# Editing a nanobody against a Fusobacterium PemK/MazF family toxin

The starting design is a 114-residue nanobody that sits across an acidic helix and a neighbouring strand of its target, a type II toxin-antitoxin system PemK/MazF family toxin from Fusobacterium. All structures and binding effects here, however plausible, are computed rather than measured.

Target sequence: MVKEVIKSNENKGGAQSMAKMVEKVKKAKGKKEFLQFEVYLLKLDPTVGAEINKKRPCLIVSNSIANEGFETVWILPITSKVHNFPTRIPFLNDKEEKNYIAVDQLRVVDKGRLSKYLYTITDSEVIDEVYEKINLMLYRKK

Starting nanobody: QVQLVESGGGLVQAGGSLRLSCAASGSIADAIGVGWYRQAPGKQRELVAAILSTGFTKYADSVKGRFTLSRDNAKNTVYLQMNSLKPEDTAVYYCNVTLDRRYWGQGTQVTVSS

Numbering runs sequentially along each chain, not by an antibody scheme. In the binder's CDR2, Leu52, Thr54, Phe56 and Lys58 line the target helix between Ser124 and Glu132. Framework residues Tyr37 and Leu47 meet target Glu125, and CDR3's Arg102 forms salt bridges with target Asp123 and Glu125. CDR1's Ile32 and CDR3's Thr98 rest on the target strand around Leu92.

Each variant is compared with its parent, the best design so far.

## Leu52Tyr + Ser53Tyr

Predicted binding is reduced with Leu52Tyr + Ser53Tyr. In the parent, Leu52 lies against target Glu125 and Glu129, while Ser53 grazes target Pro90. The variant cannot be placed reliably. Two rings may crowd this spot, but their effects are not separated.

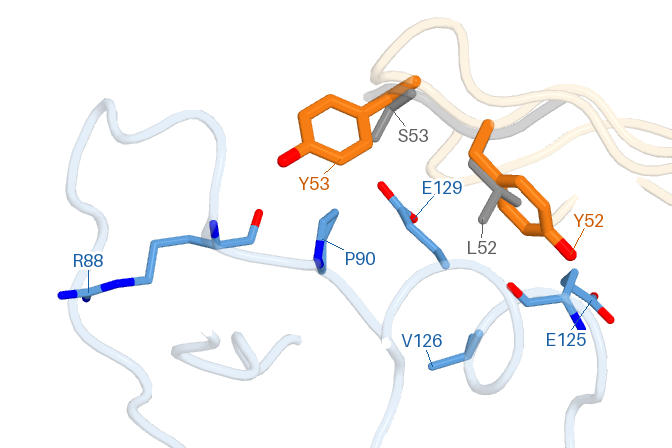
Leu52Tyr + Ser53Tyr overlaid on the parent's pose near target Pro90, Glu125 and Glu129, with old side chains gray, new ones orange and target residues blue. Throughout, dashed lines are the polar contacts of just the one model drawn; only those that persist from model to model count as bonds in the text.

## Ile32Leu

Ile32Leu comes out behind in the prediction. Ile32 nestles against target Pro90, Phe91, Leu92 and Lys98, and with leucine the binding mode is uncertain. Both residues are hydrophobic, so the position of the branch may matter.

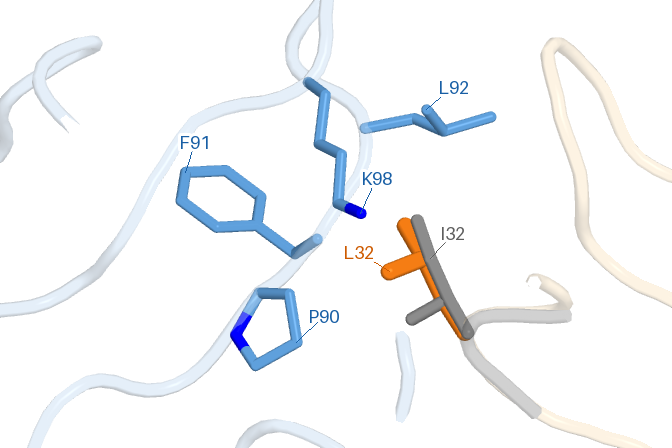
Ile32Leu overlaid on the parent's pose beside target Pro90, Phe91, Leu92 and Lys98.

## Leu52Lys

With Leu52Lys, predicted affinity is higher. Leucine offers only hydrocarbon to target Glu125 and Glu129. Lysine still lies against Glu129, but adds a salt bridge to it and a hydrogen bond to the target's Pro90 backbone. Its charged tip probably helps by engaging helix and strand together. This variant becomes the parent.

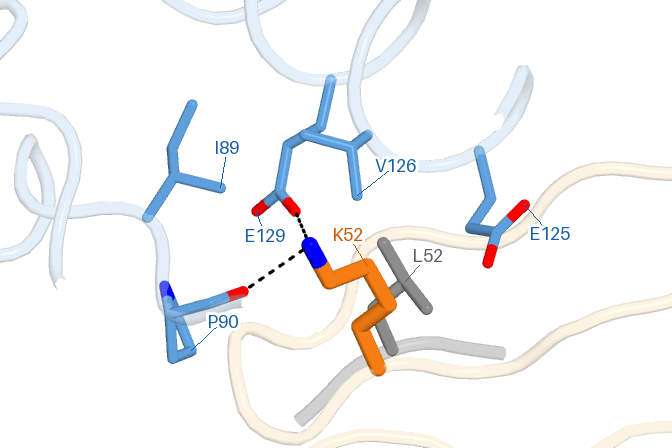
Leu52Lys among target Pro90, Glu125 and Glu129.

## Lys58Arg

Lys58Arg lowers predicted affinity. Lys58 contacts target Ser124 and Glu125 and forms a salt bridge with Asp128, whereas arginine only brushes Asp128. Binder Tyr37, Leu47 and Ala50 gain contact with target Glu125, but Lys52 loses its backbone hydrogen bond and Ile32 loses target Leu92. The bulkier group may shift how the nanobody sits.

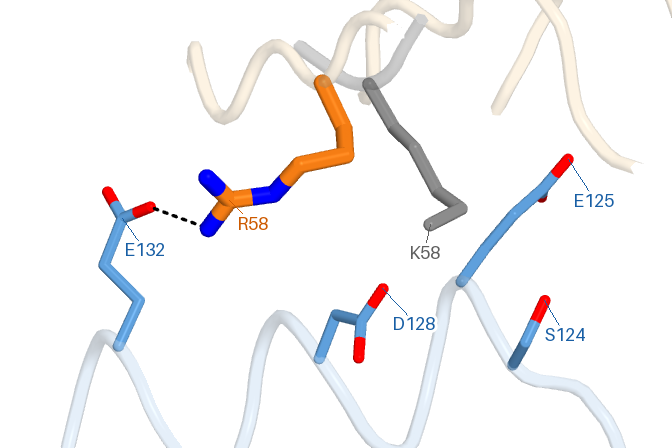
Lys58Arg beside target Ser124, Glu125 and Asp128.

## Ile32Leu + Lys58Gly

Together, Ile32Leu + Lys58Gly fall far behind in the prediction. The pair reshapes the side chain on the target strand and removes the one paired with target Asp128. No dependable pose emerges, perhaps because both regions are disturbed at once.

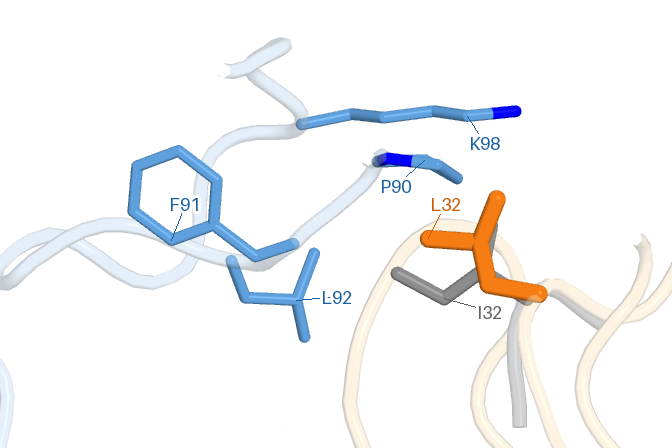
The Ile32Leu edit of this pair, with target Pro90, Phe91, Leu92 and Lys98.

## Ile32Leu + Leu99Met

Ile32Leu + Leu99Met reduces predicted binding. Leu32 keeps isoleucine's target neighbours, and Met99 in CDR3 skims target Leu92 just as leucine does. Binder Lys52 even gains contact with target Glu125, so the contacts do not explain the loss.

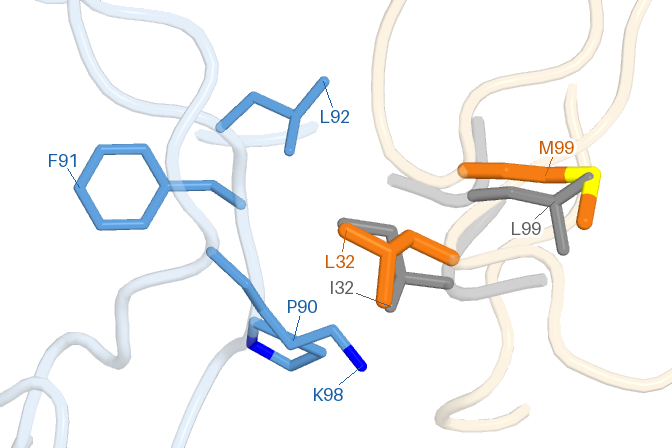
Ile32Leu + Leu99Met with target Pro90, Phe91, Leu92 and Lys98.

## Ile32Leu on the Lys52 parent

Alone on this parent, Ile32Leu gives lower predicted affinity. Leucine reaches the same strand residues, while target Glu125 gains contact with binder Lys52 and loses it with Lys58. The edit thus carries a cost without Leu99Met, plausibly because isoleucine's branch near the backbone fits better or steadies CDR1.

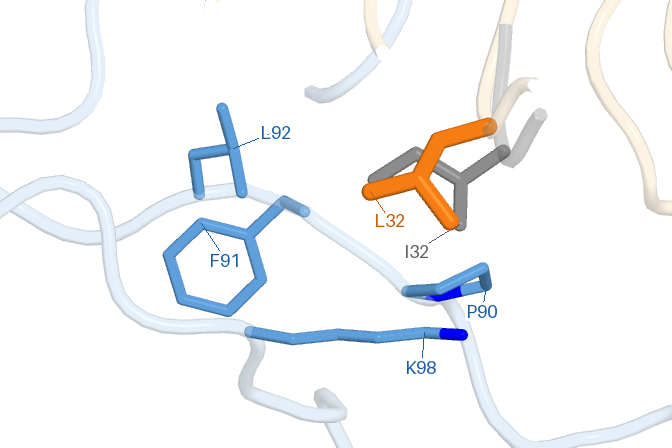
Ile32Leu against target Pro90, Phe91, Leu92 and Lys98.

## Thr54Val

Predicted binding is greatly reduced by Thr54Val. Thr54 touches target Pro90 and Glu129 and hydrogen-bonds to the latter. Valine is nearly the same shape, with a methyl replacing the hydroxyl, yet it yields no trustworthy pose. That points to the hydrogen bond as the important feature.

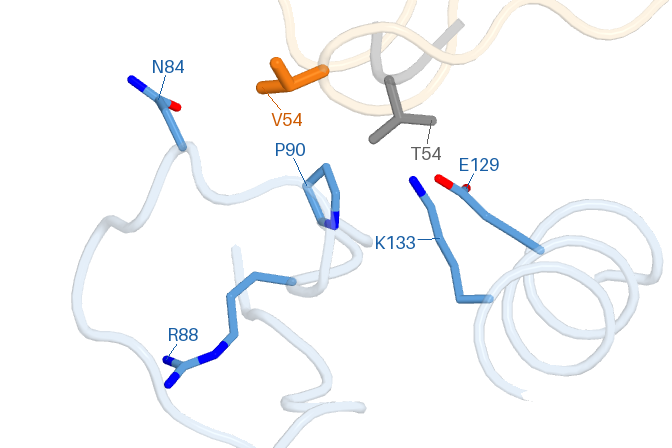
Thr54Val near target Arg88, Pro90, Glu129 and Lys133.

## Arg101Trp

Arg101Trp has much lower predicted affinity. Arg101 in CDR3 makes only glancing contact with target Leu92 and Glu96, which hardly explains why the variant cannot be placed with confidence. Lost attraction to an acidic surface or an altered loop shape could be responsible.

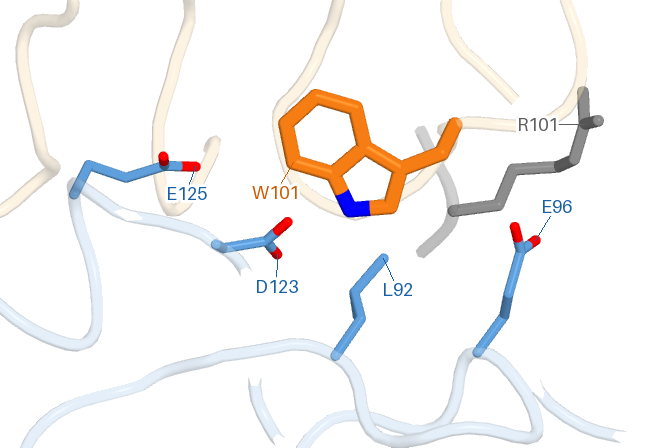
Arg101Trp overlaid on the parent's pose near target Leu92, Glu96, Asp123 and Glu125.

## Lys58Asn

The prediction puts Lys58Asn behind the parent. Asparagine still touches target Asp128, trading the salt bridge for a hydrogen bond, but no longer reaches Ser124 or Glu125. Binder Lys52 and Phe56 also lose some helix contact, so the cost may lie partly in how the rest of CDR2 settles.

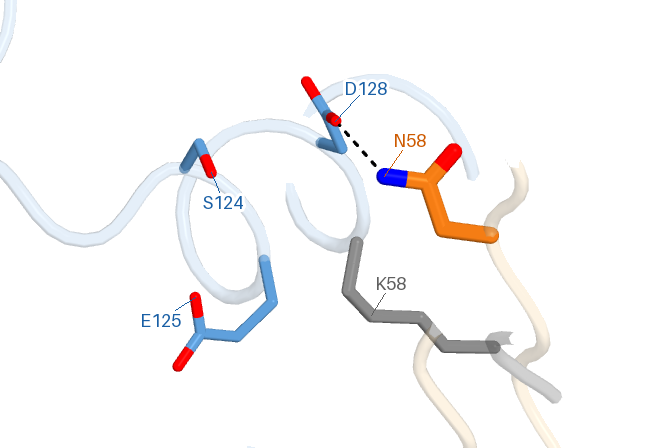
Lys58Asn beside target Ser124, Glu125 and Asp128.

## Ile32Lys + Arg101Glu

For Ile32Lys + Arg101Glu, predicted affinity is far lower, and the pose is unresolved. Judging from the parent, Lys32 would bring a charge to a largely hydrophobic patch beside target Lys98, while Glu101 would approach target Glu96. Either like-charge pairing could hurt.

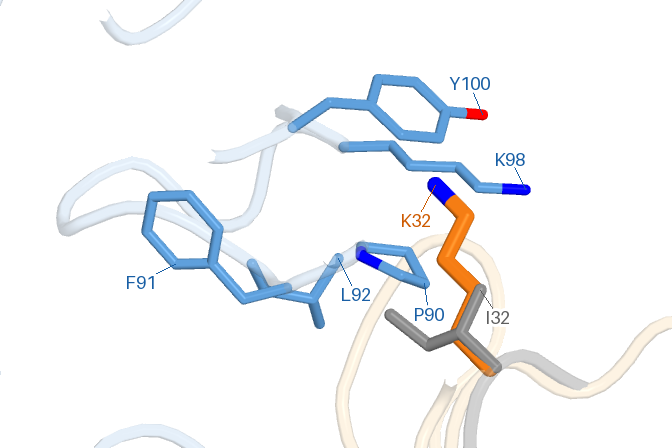
The Ile32Lys edit overlaid on the parent's pose near target Pro90, Phe91, Leu92 and Lys98.

## Ile32His

Ile32His sharply reduces predicted binding and leaves no convincing placement. A flat, polar ring is probably a poor substitute for isoleucine's compact hydrocarbon against target Pro90, Phe91 and Leu92.

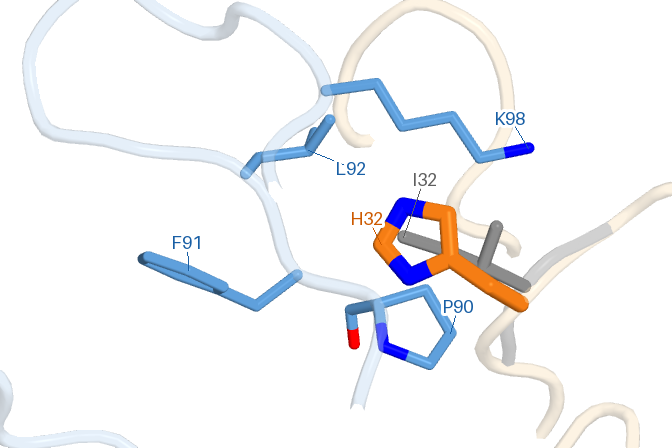
Ile32His overlaid on the parent's pose beside target Pro90, Phe91, Leu92 and Lys98.

## Lys52Arg + Thr57Glu

Lys52Arg + Thr57Glu comes out ahead in the prediction. Arg52 keeps the hydrogen bond to the target's Pro90 backbone and the salt bridge to Glu129, and now lies along Glu125. Binder position 57 has no lasting target contact before or after. Binder Phe56 and Lys58 lose touch with target Glu125, and Lys58 also with Ser124.

Arginine's broad, hydrogen-bonding head is a plausible source of the gain, but neither edit is tested alone. Both carry forward.

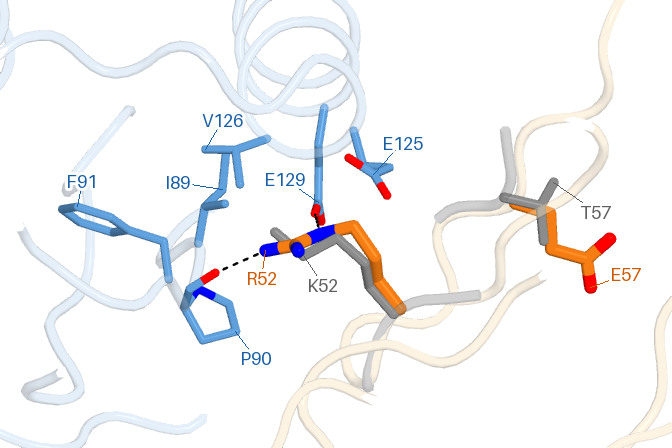
Lys52Arg + Thr57Glu with target Pro90, Glu125 and Glu129.

## Phe56Ile

Predicted affinity is much lower with Phe56Ile. The phenyl ring spans target Asp128, Glu129 and Glu132, whereas isoleucine misses Asp128. Even acidic side chains have carbon stems, and a broad ring probably covers them better than a branched chain does.

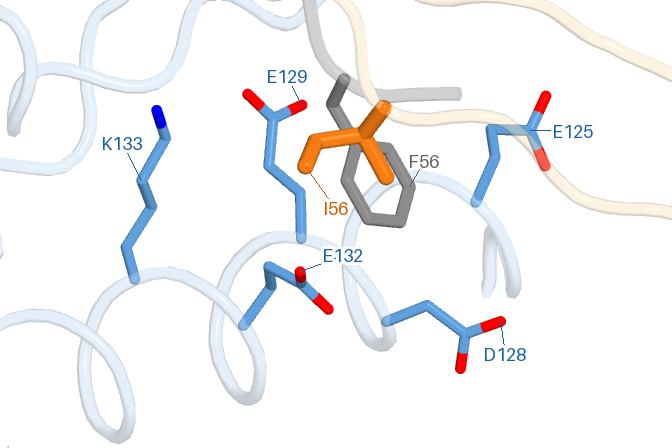
Phe56Ile against target Asp128, Glu129 and Glu132.

## Phe56Asn + Asp100Met

Phe56Asn + Asp100Met lands far behind in the prediction, without a reliable pose. A small amide replaces the ring on the helix, and methionine replaces a CDR3 aspartate that only grazes target Leu92 and Glu96. Losing the ring may be enough, though Asp100Met could contribute.

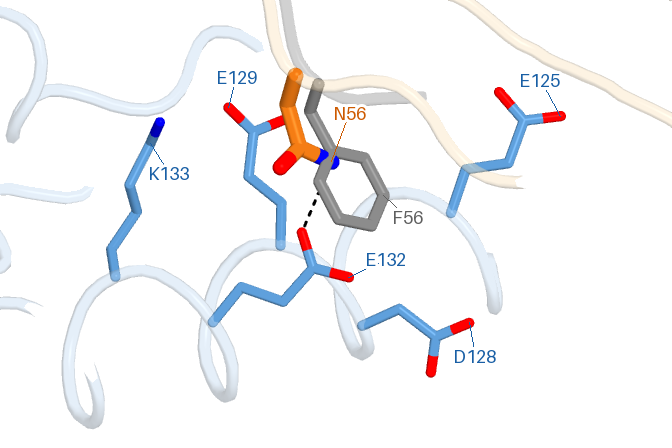
The Phe56Asn edit near target Asp128, Glu129 and Glu132.

## Lys58Gly

Predicted binding is improved by Lys58Gly, which carries forward. In this parent, Lys58 contacts only target Asp128, and glycine gives up that salt bridge. Binder Leu47 gains contact with target Ser124 and binder Ala50 with target Glu125, while Ile32 loses target Phe91.

Removing the side chain may let the neighbouring surface settle against the helix. The earlier losses with arginine, asparagine and glycine (alongside Ile32Leu) arise in a parent where Lys58 touches more of the helix, so context may matter.

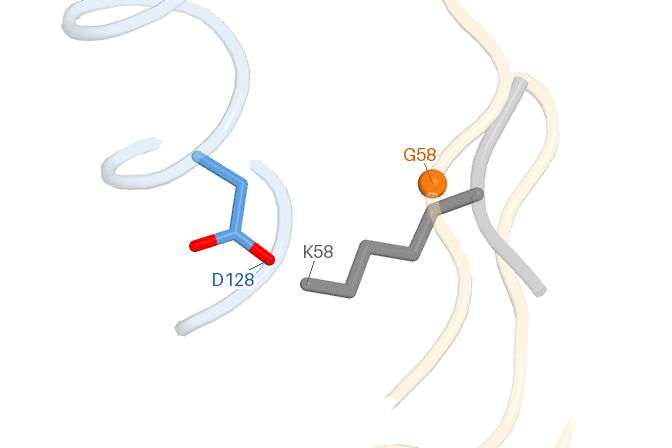
Lys58Gly beside target Asp128.

## Arg52Tyr

Arg52Tyr makes predicted affinity far lower. Arg52 lies against target Glu125 and Glu129, pairs with the latter's charge and hydrogen-bonds to the Pro90 backbone. The variant has no well-defined placement. Tyrosine cannot form the salt bridge, and its rigid ring may fit poorly between helix and strand.

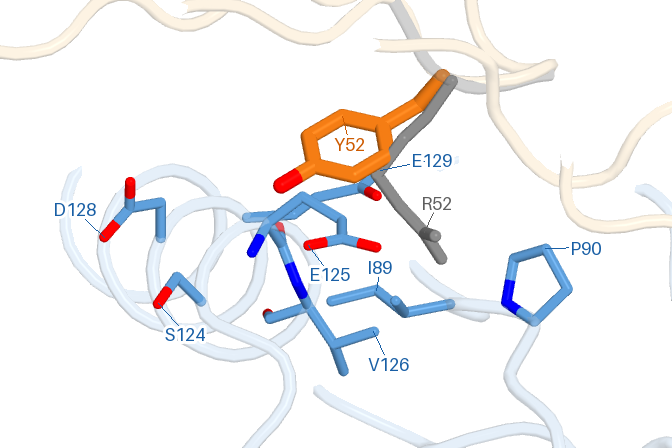
Arg52Tyr overlaid on the parent's pose among target Pro90, Glu125 and Glu129.

## Phe56Leu

With Phe56Leu, predicted binding is strongly reduced. Like isoleucine, leucine keeps target Glu129 and Glu132 but loses Asp128. Target Glu125 switches its salt bridge from binder Arg102 to Arg52, and binder Tyr37 gains a hydrogen bond to target Asp123. These changes apparently cannot make up for the ring.

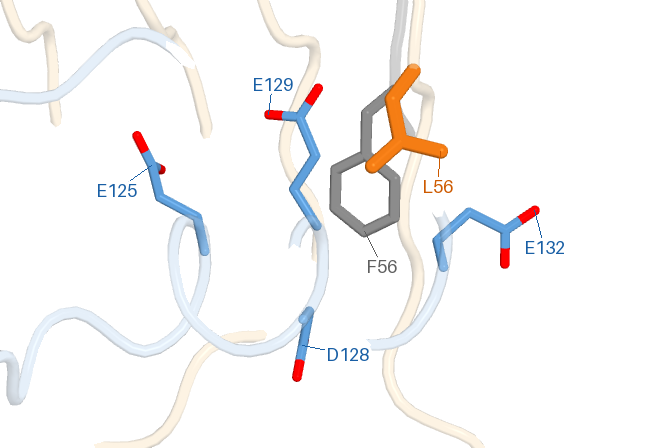
Phe56Leu against target Asp128, Glu129 and Glu132.

## The resulting design and what the target wants

The best design carries Leu52Arg + Thr57Glu + Lys58Gly. It comes out far ahead of the start in the prediction, with a confidently modelled interface.

Final nanobody: QVQLVESGGGLVQAGGSLRLSCAASGSIADAIGVGWYRQAPGKQRELVAAIRSTGFEGYADSVKGRFTLSRDNAKNTVYLQMNSLKPEDTAVYYCNVTLDRRYWGQGTQVTVSS

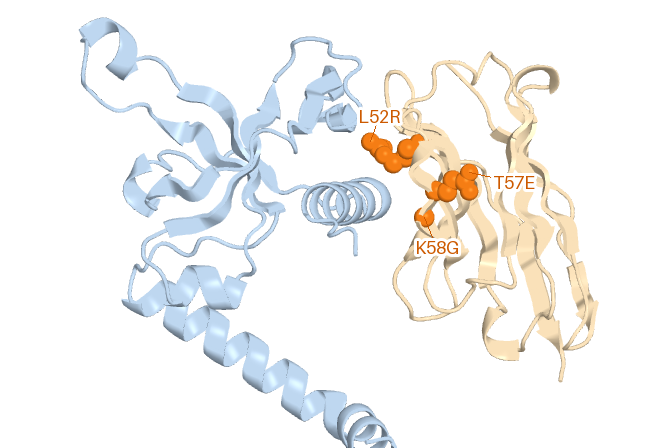
The whole final complex, with the target pale blue, the binder pale orange and the side chains that differ from the start as orange spheres.

The predictions favor a long, positive side chain at binder position 52, able to reach both target Glu129 and the Pro90 backbone. Around it, they favor threonine's hydroxyl at 54, phenylalanine's ring at 56 across the helix, and isoleucine at 32 on the strand. Binder Tyr37 and Arg102 supply polar contacts around target Asp123 and Glu125, though no edit tests them.

Binder position 58 needs no salt bridge once Arg52 and Glu57 are present, and there glycine is preferred to lysine. The predictions argue against tyrosine at 52, valine at 54, aliphatic replacements at 56, tryptophan at 101, and histidine or even leucine at 32.